Interviewer: The binder, an antibody Fv, covers two helices and the neighbouring loop and strand residues on an HPr family phosphocarrier protein from Eubacteriales.

The target is: MYSVEISVNNATGLHARPAAQLVGKAQKFSSKLIIHYNGKQADIKSIISVLAAGIKSGSVVTLEAEGSDEVEAANAIKELIESFTD

The starting design is: VH: QVHLVQSGSELKKPGASVKVSCKASGYSISDYVIKWVRQAPGQGLEWMGWIYAKIGQPAYAQGFTGRFVFSLDTSVDTAFLEISSLKTEDTGIYYCATSDFSDSSGGGGDDDGFDVWGRGTLVTVSS VL: QSVLTQPPSASGTPGQSVNISCSGSSSNIGSFLVYWYQQLPGTAPKLLIYRDDERASGVPDRFSGSKSDTSASLAISGLRSEDEADYYCATMGLDPPPNLFGGGTKLTVL

Modelled complex:
């Protein structure tokens, strides 16, 4: 298992188009990818799971990755989320 | 296993309203995303949107943001599709569908997979 | 582009193989997992293939899915008369939460 902290600094948080981009990126990896936020868990391969978590702008979340590509996946997801500008 | 039971056929005149029901049995509907799909006569499948009790607002596909309203009554495990100001082009079969959540050990990324379908409700709109 | 393009029809004889194509773009097939549905005449659709190439429970192994870049394909080997149906590809698009269906392919088994 590999874990990273991710800052969500874009104006809309993980909603709308950022949520769809996150899900699409996550679906390219074989690892299980779970975001922890405010006592909730979100499977980031599921758009409904991401939206239900309600992850807001200004949040710091923890991503856990478990699988053969866990390090690559976690780092790619962190880079993507931290690259959102809107 | 989840089963979705839809209400029977409806015959309506233009300008009327219709409310199609989709009852979940086997589990609580609040644990499932309910997706709605339209199929006009002789045509393909058309995604209308979804509703999920754990998210406040239903989501509607483009073209379905007006006269179409999704709702839930979790006390009877039933989802509803209401269509107001019916037009003849609203004629078609309306399906509810969902994904099996079965357990947390499953993989993610199943939101666009529809593995449980209702039988469909035929709505006919004619003058 | 938020359109999935399928040929409107396909045909084969019993025992033959057929491929049904689904053409999309980087914003849909190139970004998300692809699903295939079978709709027998007068019935609700049934999931055949999920996550690009995995068969749903109870689906025979003569059905297979594949994907490259922005296109997907459903292959049916050893055609049988009960395979006569409409087939739809489906995926997400980048603007949430759209589900996209292809226009459908009517398969005739002669």
């Amino acid at each position: 298992m590999y874990s990273v902290e991710i800052s969500v600094n874009n104006a809309t948080g993980l909603h709308a188009r950022p949520a769809a981009q996150l899900v699409g990126k996550a679906q390219k990896f074989s690892s299980k990818l779970i975001i922890h936020y405010n006592g909730k868990q979100a499977d980031i391969k599921s758009i409904i799971s991401v939206l239900a978590a309600g992850i807001k702008s200004g949040s710091v979340v923890t991503l856990e990755a478990e699988g053969s590509d866990e390090v690559e996946a976690a780092n790619a997801i962190k880079e993507l989320i931290e690259s959102f500008t809107d | 296993q989840v089963h979705l039971v839809q209400s029977g056929s409806e015959l309506k005149k233009p300008g009327a309203s219709v409310k199609v029901s989709c009852k979940a049995s086997g589990y609580s509907i609040s644990d499932y995303v309910i997706k709605w799909v339209r199929q006009a006569p002789g045509q393909g499948l058309e995604w209308m949107g979804w509703i999920y009790a754990k998210i406040g607002q239903p989501a509607y596909a483009q073209g379905f943001t007006g006269r179409f309203v999704f709702s839930l009554d979790t006390s009877v495990d039933t989802a509803f599709l209401e269509i107001s100001s019916l037009k003849t082009e609203d004629t078609g079969i309306y399906y509810c569908a969902t994904s099996d959540f079965s357990d947390s050990s499953g993989g993610g990324g199943d939101d666009d997979g529809f593995d449980v379908w209702g039988r469909g409700t035929l709505v006919t709109v004619s003058s | 582009q938020s359109v999935l393009t399928q040929p409107p029809s396909a045909s084969g004889t019993p025992g033959q193989s057929v491929n049904i194509s689904c053409s999309g773009s980087s914003s849909n097939i190139g970004s998300f997992l692809v699903y295939w549905y079978q709709q027998l005449p007068g019935t609700a659709p049934k999931l055949l293939i999920y996550r690009d190439d995995e068969r749903a429970s109870g689906v025979p192994d003569r059905f297979s899915g594949s994907k490259s870049d922005t296109s997907a394909s459903l292959a049916i080997s050893g055609l049988r008369s009960e395979d006569e149906a409409d087939y739809y590809c489906a995926t997400m698009g980048l603007d949430p939460p759209p589900n996209l269906f292809g226009g459908g392919t009517k398969l005739t088994v002669l």

How do they meet?

Designer: The heavy chain surrounds a hydrophobic patch at target I48, L51 and A52, while the light chain lies along the helix bearing R17 and Q27. Numbering is sequential along each chain. All structures and outcomes are computed predictions, not measurements. Each round is compared with the reference, the best design so far.

Interviewer: Light F32 rests against target V23 and G24. Does light F32V make the binder stick better?

Designer: No, predicted binding is far worse, and no reliable pose emerges. Valine is probably too short to cover the shallow surface at that glycine.

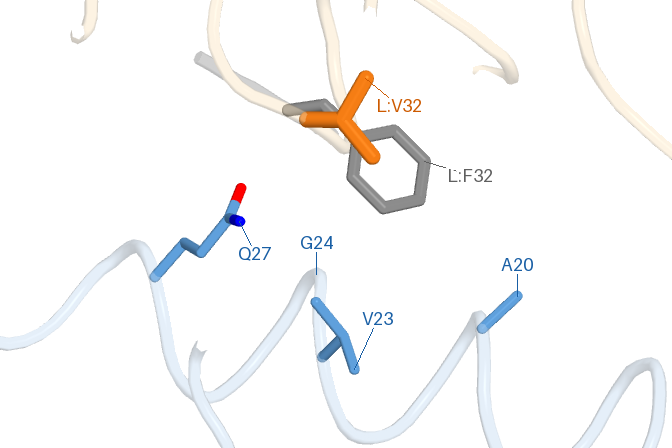
Light F32V is overlaid on the earlier pose near target V23 and G24, with the old side chain gray, the new orange and target residues blue. Here and below, any dashes link polar atoms that lie close in one sampled model; some don't hold up in repeat predictions, and the text doesn't count them.

Interviewer: Heavy G108's backbone hydrogen-bonds to target D43, and light M92 touches target I47. Does the binder attach better after heavy G108P + light M92F?

Designer: No, it is predicted to attach far less well, with no convincing placement. Proline may distort the loop or phenylalanine may crowd I47, but their effects can't be separated.

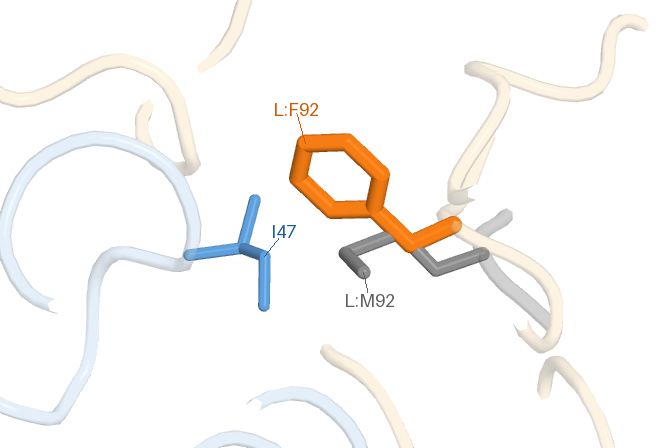
Light M92F is shown beside target I47.

Interviewer: Light L33 lies against target Q27 and hydrogen-bonds to it through the backbone. Does binding rise after light L33N?

Designer: Yes, computed binding rises, making this the reference. Both Q27 contacts persist. Light L94 gains a backbone hydrogen bond to target R17, and light P96 leaves target A16. These changes don't clearly explain the gain.

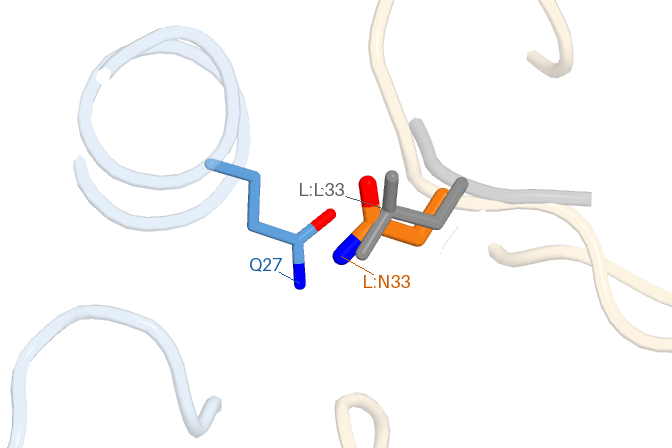
Light L33N is shown beside target Q27.

Interviewer: Heavy I55 touches target L51 and A52. Heavy D111, initially against target S46, I47 and I48, has no stable contact in this reference. What's the verdict on heavy I55V + D111R?

Designer: Neutral: predicted binding is about unchanged, so the reference stays. Valine keeps both partners, while arginine grazes target S46, I48 and S49. Heavy D112 reaches S46 and the I47 backbone, but light L94 loses its hydrogen bond. Gains and losses may cancel.

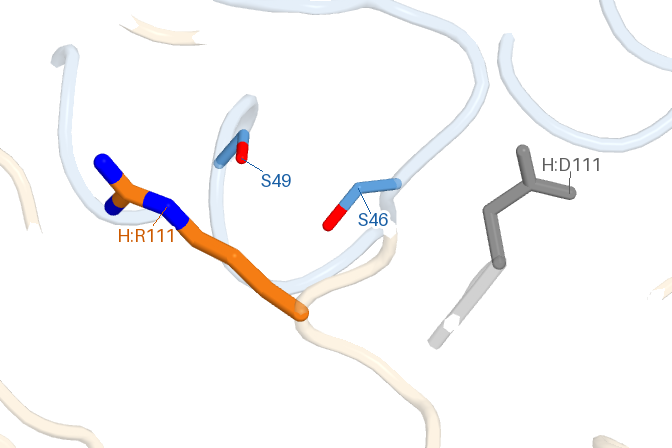
Heavy D111R appears near target S46 and S49, with the old binder overlaid on the new pose.

Interviewer: Heavy D110 also lacks a steady partner. Does heavy D110Q + D111L make the binder stick better?

Designer: Yes, it improves modelled binding, and both substitutions enter the reference. Glutamine brushes target D43, and leucine settles against I48 and S49. Heavy D112 hydrogen-bonds to target S46 and the I47 backbone, while light L94 loses its bond. Shedding charge beside a hydrophobic patch may help seat the loop, though neither substitution can take sole credit.

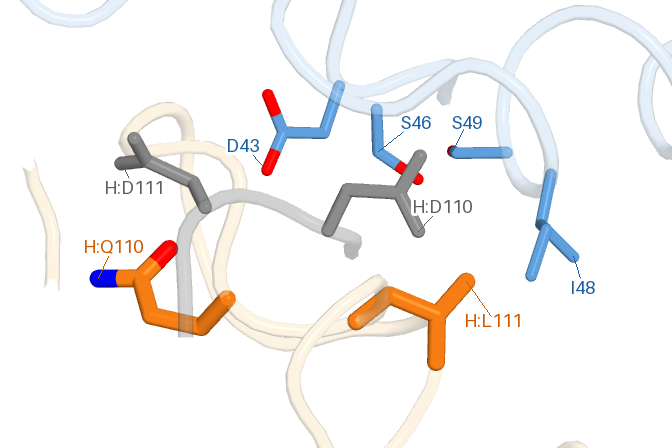
Heavy D110Q + D111L appears near target D43, S46, I48 and S49, with the old binder overlaid.

Interviewer: Heavy D112 now hydrogen-bonds to target S46 and the backbone of I47 and I48. Does the binder attach better after heavy D112S?

Designer: No, predicted attachment is far weaker. Serine finds no lasting contact, the binder shifts, and heavy G109 loses its backbone bond to target D43. Aspartate probably caps the helix beginning at I47, where exposed backbone NH groups suit a negative charge.

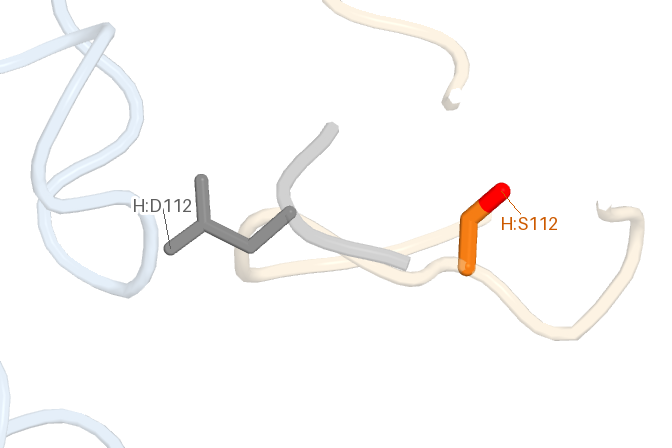
Heavy D112S is shown with the old binder overlaid and no target residue close enough to draw.

Interviewer: Does binding rise if heavy D112Q replaces that same aspartate at target S46?

Designer: No, it is predicted to fall. Glutamine holds no steady contact, and the pose moves. Light L94 regains its bond, but heavy G109 and light P96 lose contacts. A longer, neutral amide seems a poor substitute for the carboxylate.

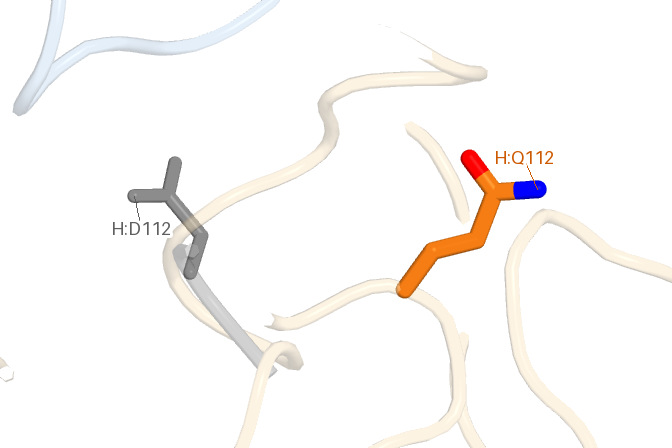
Heavy D112Q is shown with the old binder overlaid and no target residue in drawing range.

Interviewer: Light N33 touches target Q27 and bonds to it through the backbone. What's the verdict on light N33F?

Designer: Favourable: predicted binding improves, and this becomes the reference. Phenylalanine keeps those contacts and reaches target K45. Light M92 gains target A20, while light P96 leaves A16 and A20. The ring plausibly spans the hydrocarbon portions of Q27 and K45.

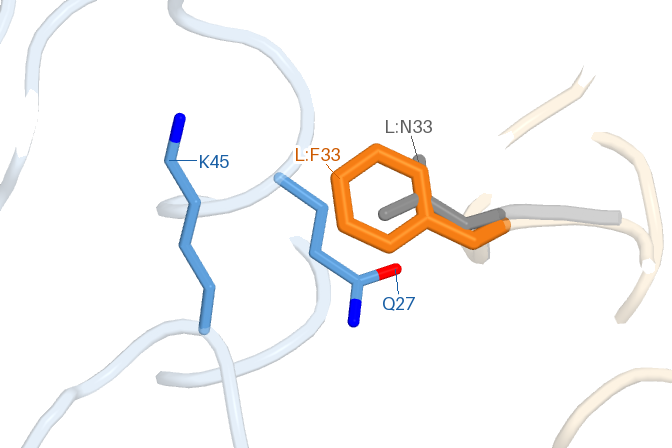
Light N33F is shown with target Q27 and K45.

Interviewer: With heavy D112 at target S46 through I48, and light F33 on Q27 and K45, does heavy D112T + light F33S make the binder stick better?

Designer: No, computed binding is far worse, without a dependable pose. Losing both the carboxylate and the ring probably matters, though their shares are unknown.

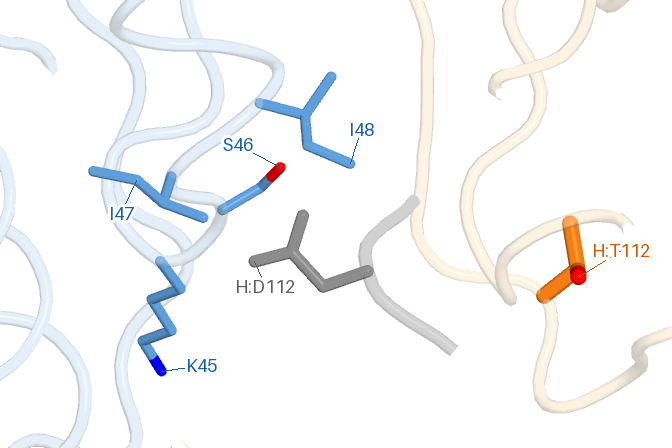
Heavy D112T is overlaid on the earlier pose near target K45, S46, I47 and I48.

Interviewer: Heavy D103 hydrogen-bonds to target S49. Does the binder attach better after heavy D103E?

Designer: No, it is expected to attach about as before, so the reference stands. Glutamate only skims target K32. Heavy G107 switches its backbone bond from target L33 to K45, and heavy G108 and L111 each lose a contact. The S49 bond appears dispensable.

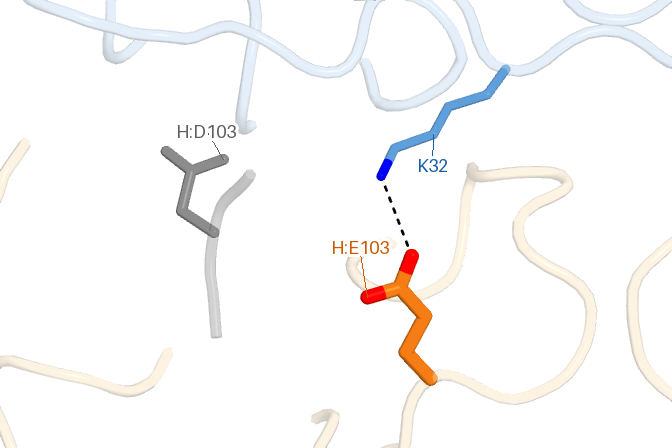
Heavy D103E appears near target K32, with the old binder overlaid.

Interviewer: Heavy I55 still sits on target L51 and A52. Does binding rise after heavy I55M?

Designer: No, predicted binding stays flat, and isoleucine remains. Methionine covers the same residues, suggesting tolerance for different hydrophobic shapes. Heavy D112 gains contact with target I48, while light M92 loses A20.

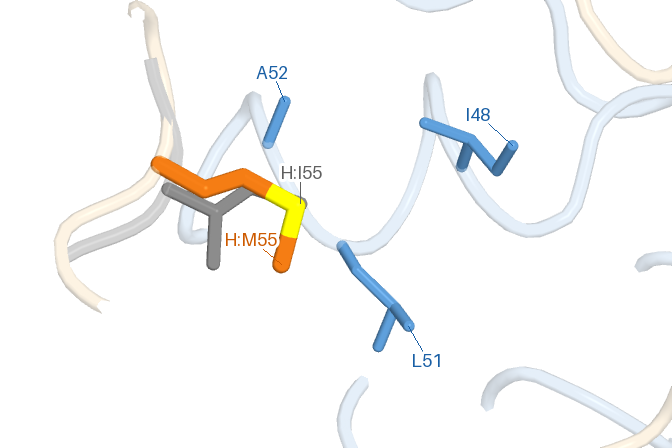
Heavy I55M is shown with target I48, L51 and A52.

Interviewer: What's the verdict on heavy D112P, replacing the aspartate bonded to target S46, I47 and I48?

Designer: Unfavourable, with weaker predicted binding. Proline makes no stable contact, the binder shifts, and heavy G107 through G109 lose their backbone bonds. Its ring cannot accept hydrogen bonds and may also reshape the loop.

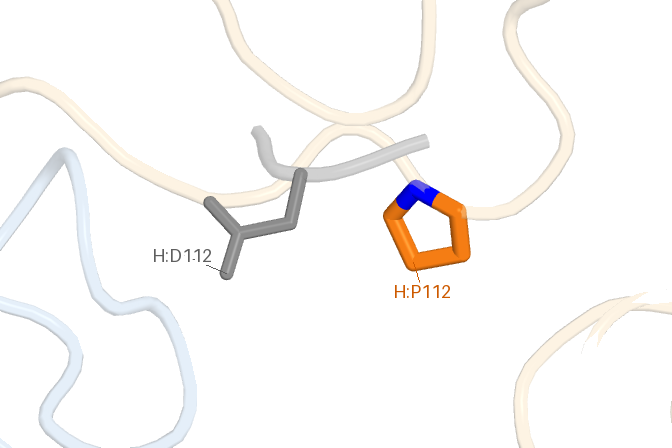
Heavy D112P is shown with the old binder overlaid and no target residue near enough to include.

Interviewer: Heavy S104 has no consistent target contact. Does heavy S104H make the binder stick better?

Designer: No, modelled binding stays roughly where it was, and the reference holds. Histidine finds no partner either, which probably explains it.

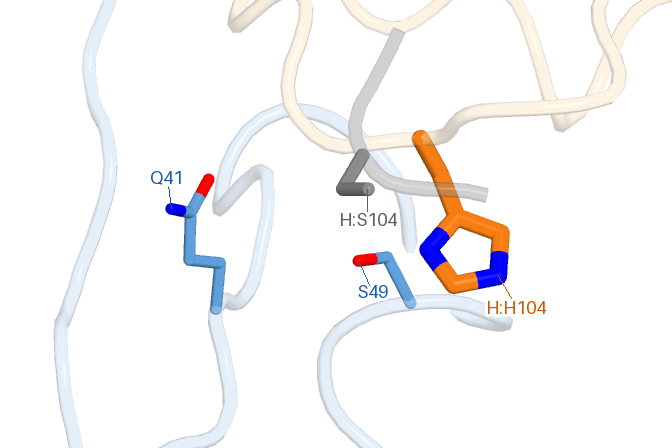
Heavy S104H is shown near target Q41 and S49.

Interviewer: Does the binder attach better with heavy S104N at that unengaged serine?

Designer: No, predicted attachment is about as before, so serine stays. Yet asparagine hydrogen-bonds to target S49 and the backbones of Q41 and D43. Those bonds may merely repay the cost of displacing water.

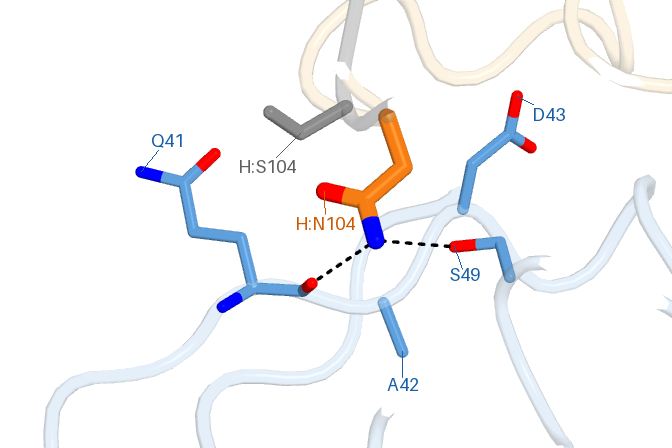
Heavy S104N is shown with target Q41, A42, D43 and S49.

Interviewer: Does binding rise after heavy D112F, where aspartate engages target S46 and the adjoining backbone?

Designer: No, computed binding falls sharply. Phenylalanine has no steady partner. Heavy Q110 reaches target S46, but heavy Y52, G107 and G108 lose contacts. A bulky nonpolar ring presumably cannot satisfy this polar site.

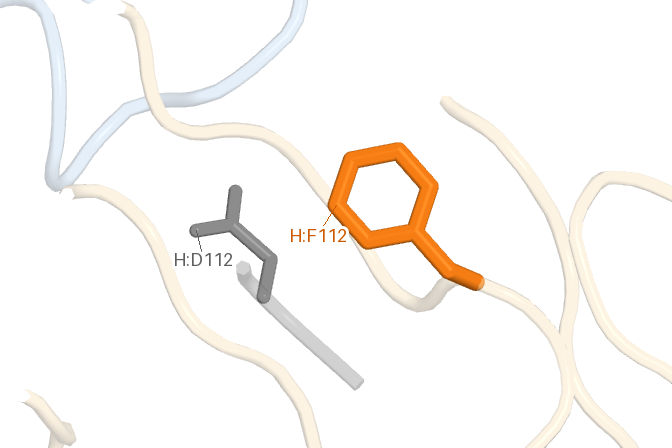
Heavy D112F is shown with the old binder overlaid and no target residue close enough to appear.

Interviewer: Light F33 lies against target Q27 and K45. What's the verdict on light F33I?

Designer: Unfavourable, with far weaker predicted binding. Isoleucine keeps the Q27 contacts but misses K45, and light M92 loses target A20. Reach and shape seem to matter more than hydrophobicity alone.

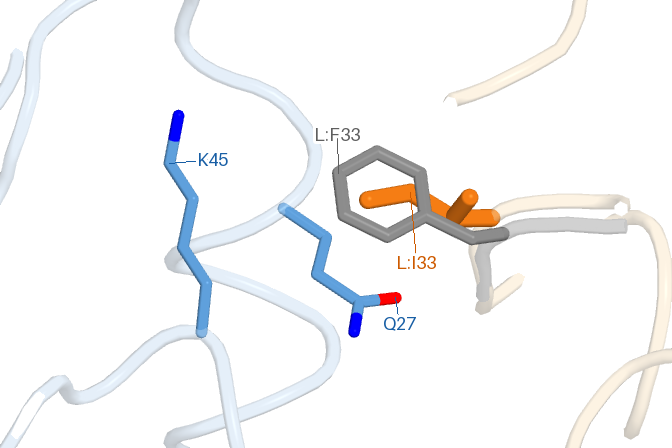
Light F33I is shown with target Q27 and K45.

Interviewer: Which design is best overall?

Designer: The one carrying heavy D110Q + D111L and light L33F, reached through asparagine. Its predicted binding is far better than the start's, with a confidently modelled interface.

Its sequence is: VH: QVHLVQSGSELKKPGASVKVSCKASGYSISDYVIKWVRQAPGQGLEWMGWIYAKIGQPAYAQGFTGRFVFSLDTSVDTAFLEISSLKTEDTGIYYCATSDFSDSSGGGGQLDGFDVWGRGTLVTVSS VL: QSVLTQPPSASGTPGQSVNISCSGSSSNIGSFFVYWYQQLPGTAPKLLIYRDDERASGVPDRFSGSKSDTSASLAISGLRSEDEADYYCATMGLDPPPNLFGGGTKLTVL

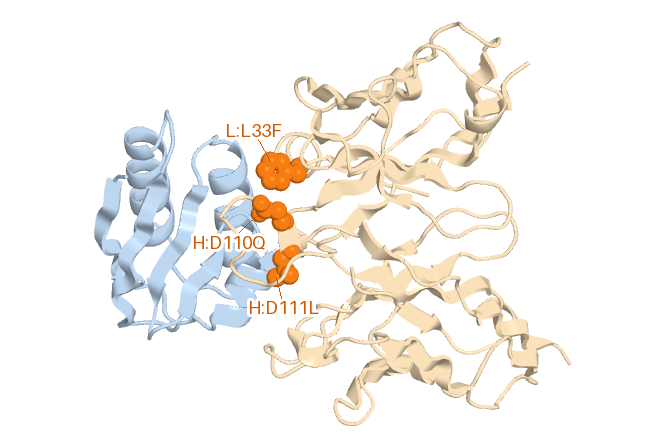
The whole complex shows the target pale blue, the binder pale orange and side chains differing from the start as orange spheres.

Interviewer: What does this target want from a binder?

Designer: The predictions favour aspartate at heavy 112, bonding to target S46 and the I47 and I48 backbone; every replacement tried fares worse. They favour phenylalanine at light 32, over target V23 and G24, and at light 33, across Q27 and K45. Glutamine and leucine together at heavy 110 and 111 outperform two aspartates.

Heavy V33, W50 and Y52 cover the hydrophobic patch, and light D95 forms a salt bridge with target R17, though none is varied. Heavy G107 through G109 supply backbone bonds, so proline there looks risky. Heavy 55, 103 and 104 tolerate the substitutions tried without benefit. Above all, the predictions argue against removing the heavy 112 carboxylate or trading either light-chain ring for a smaller, branched side chain.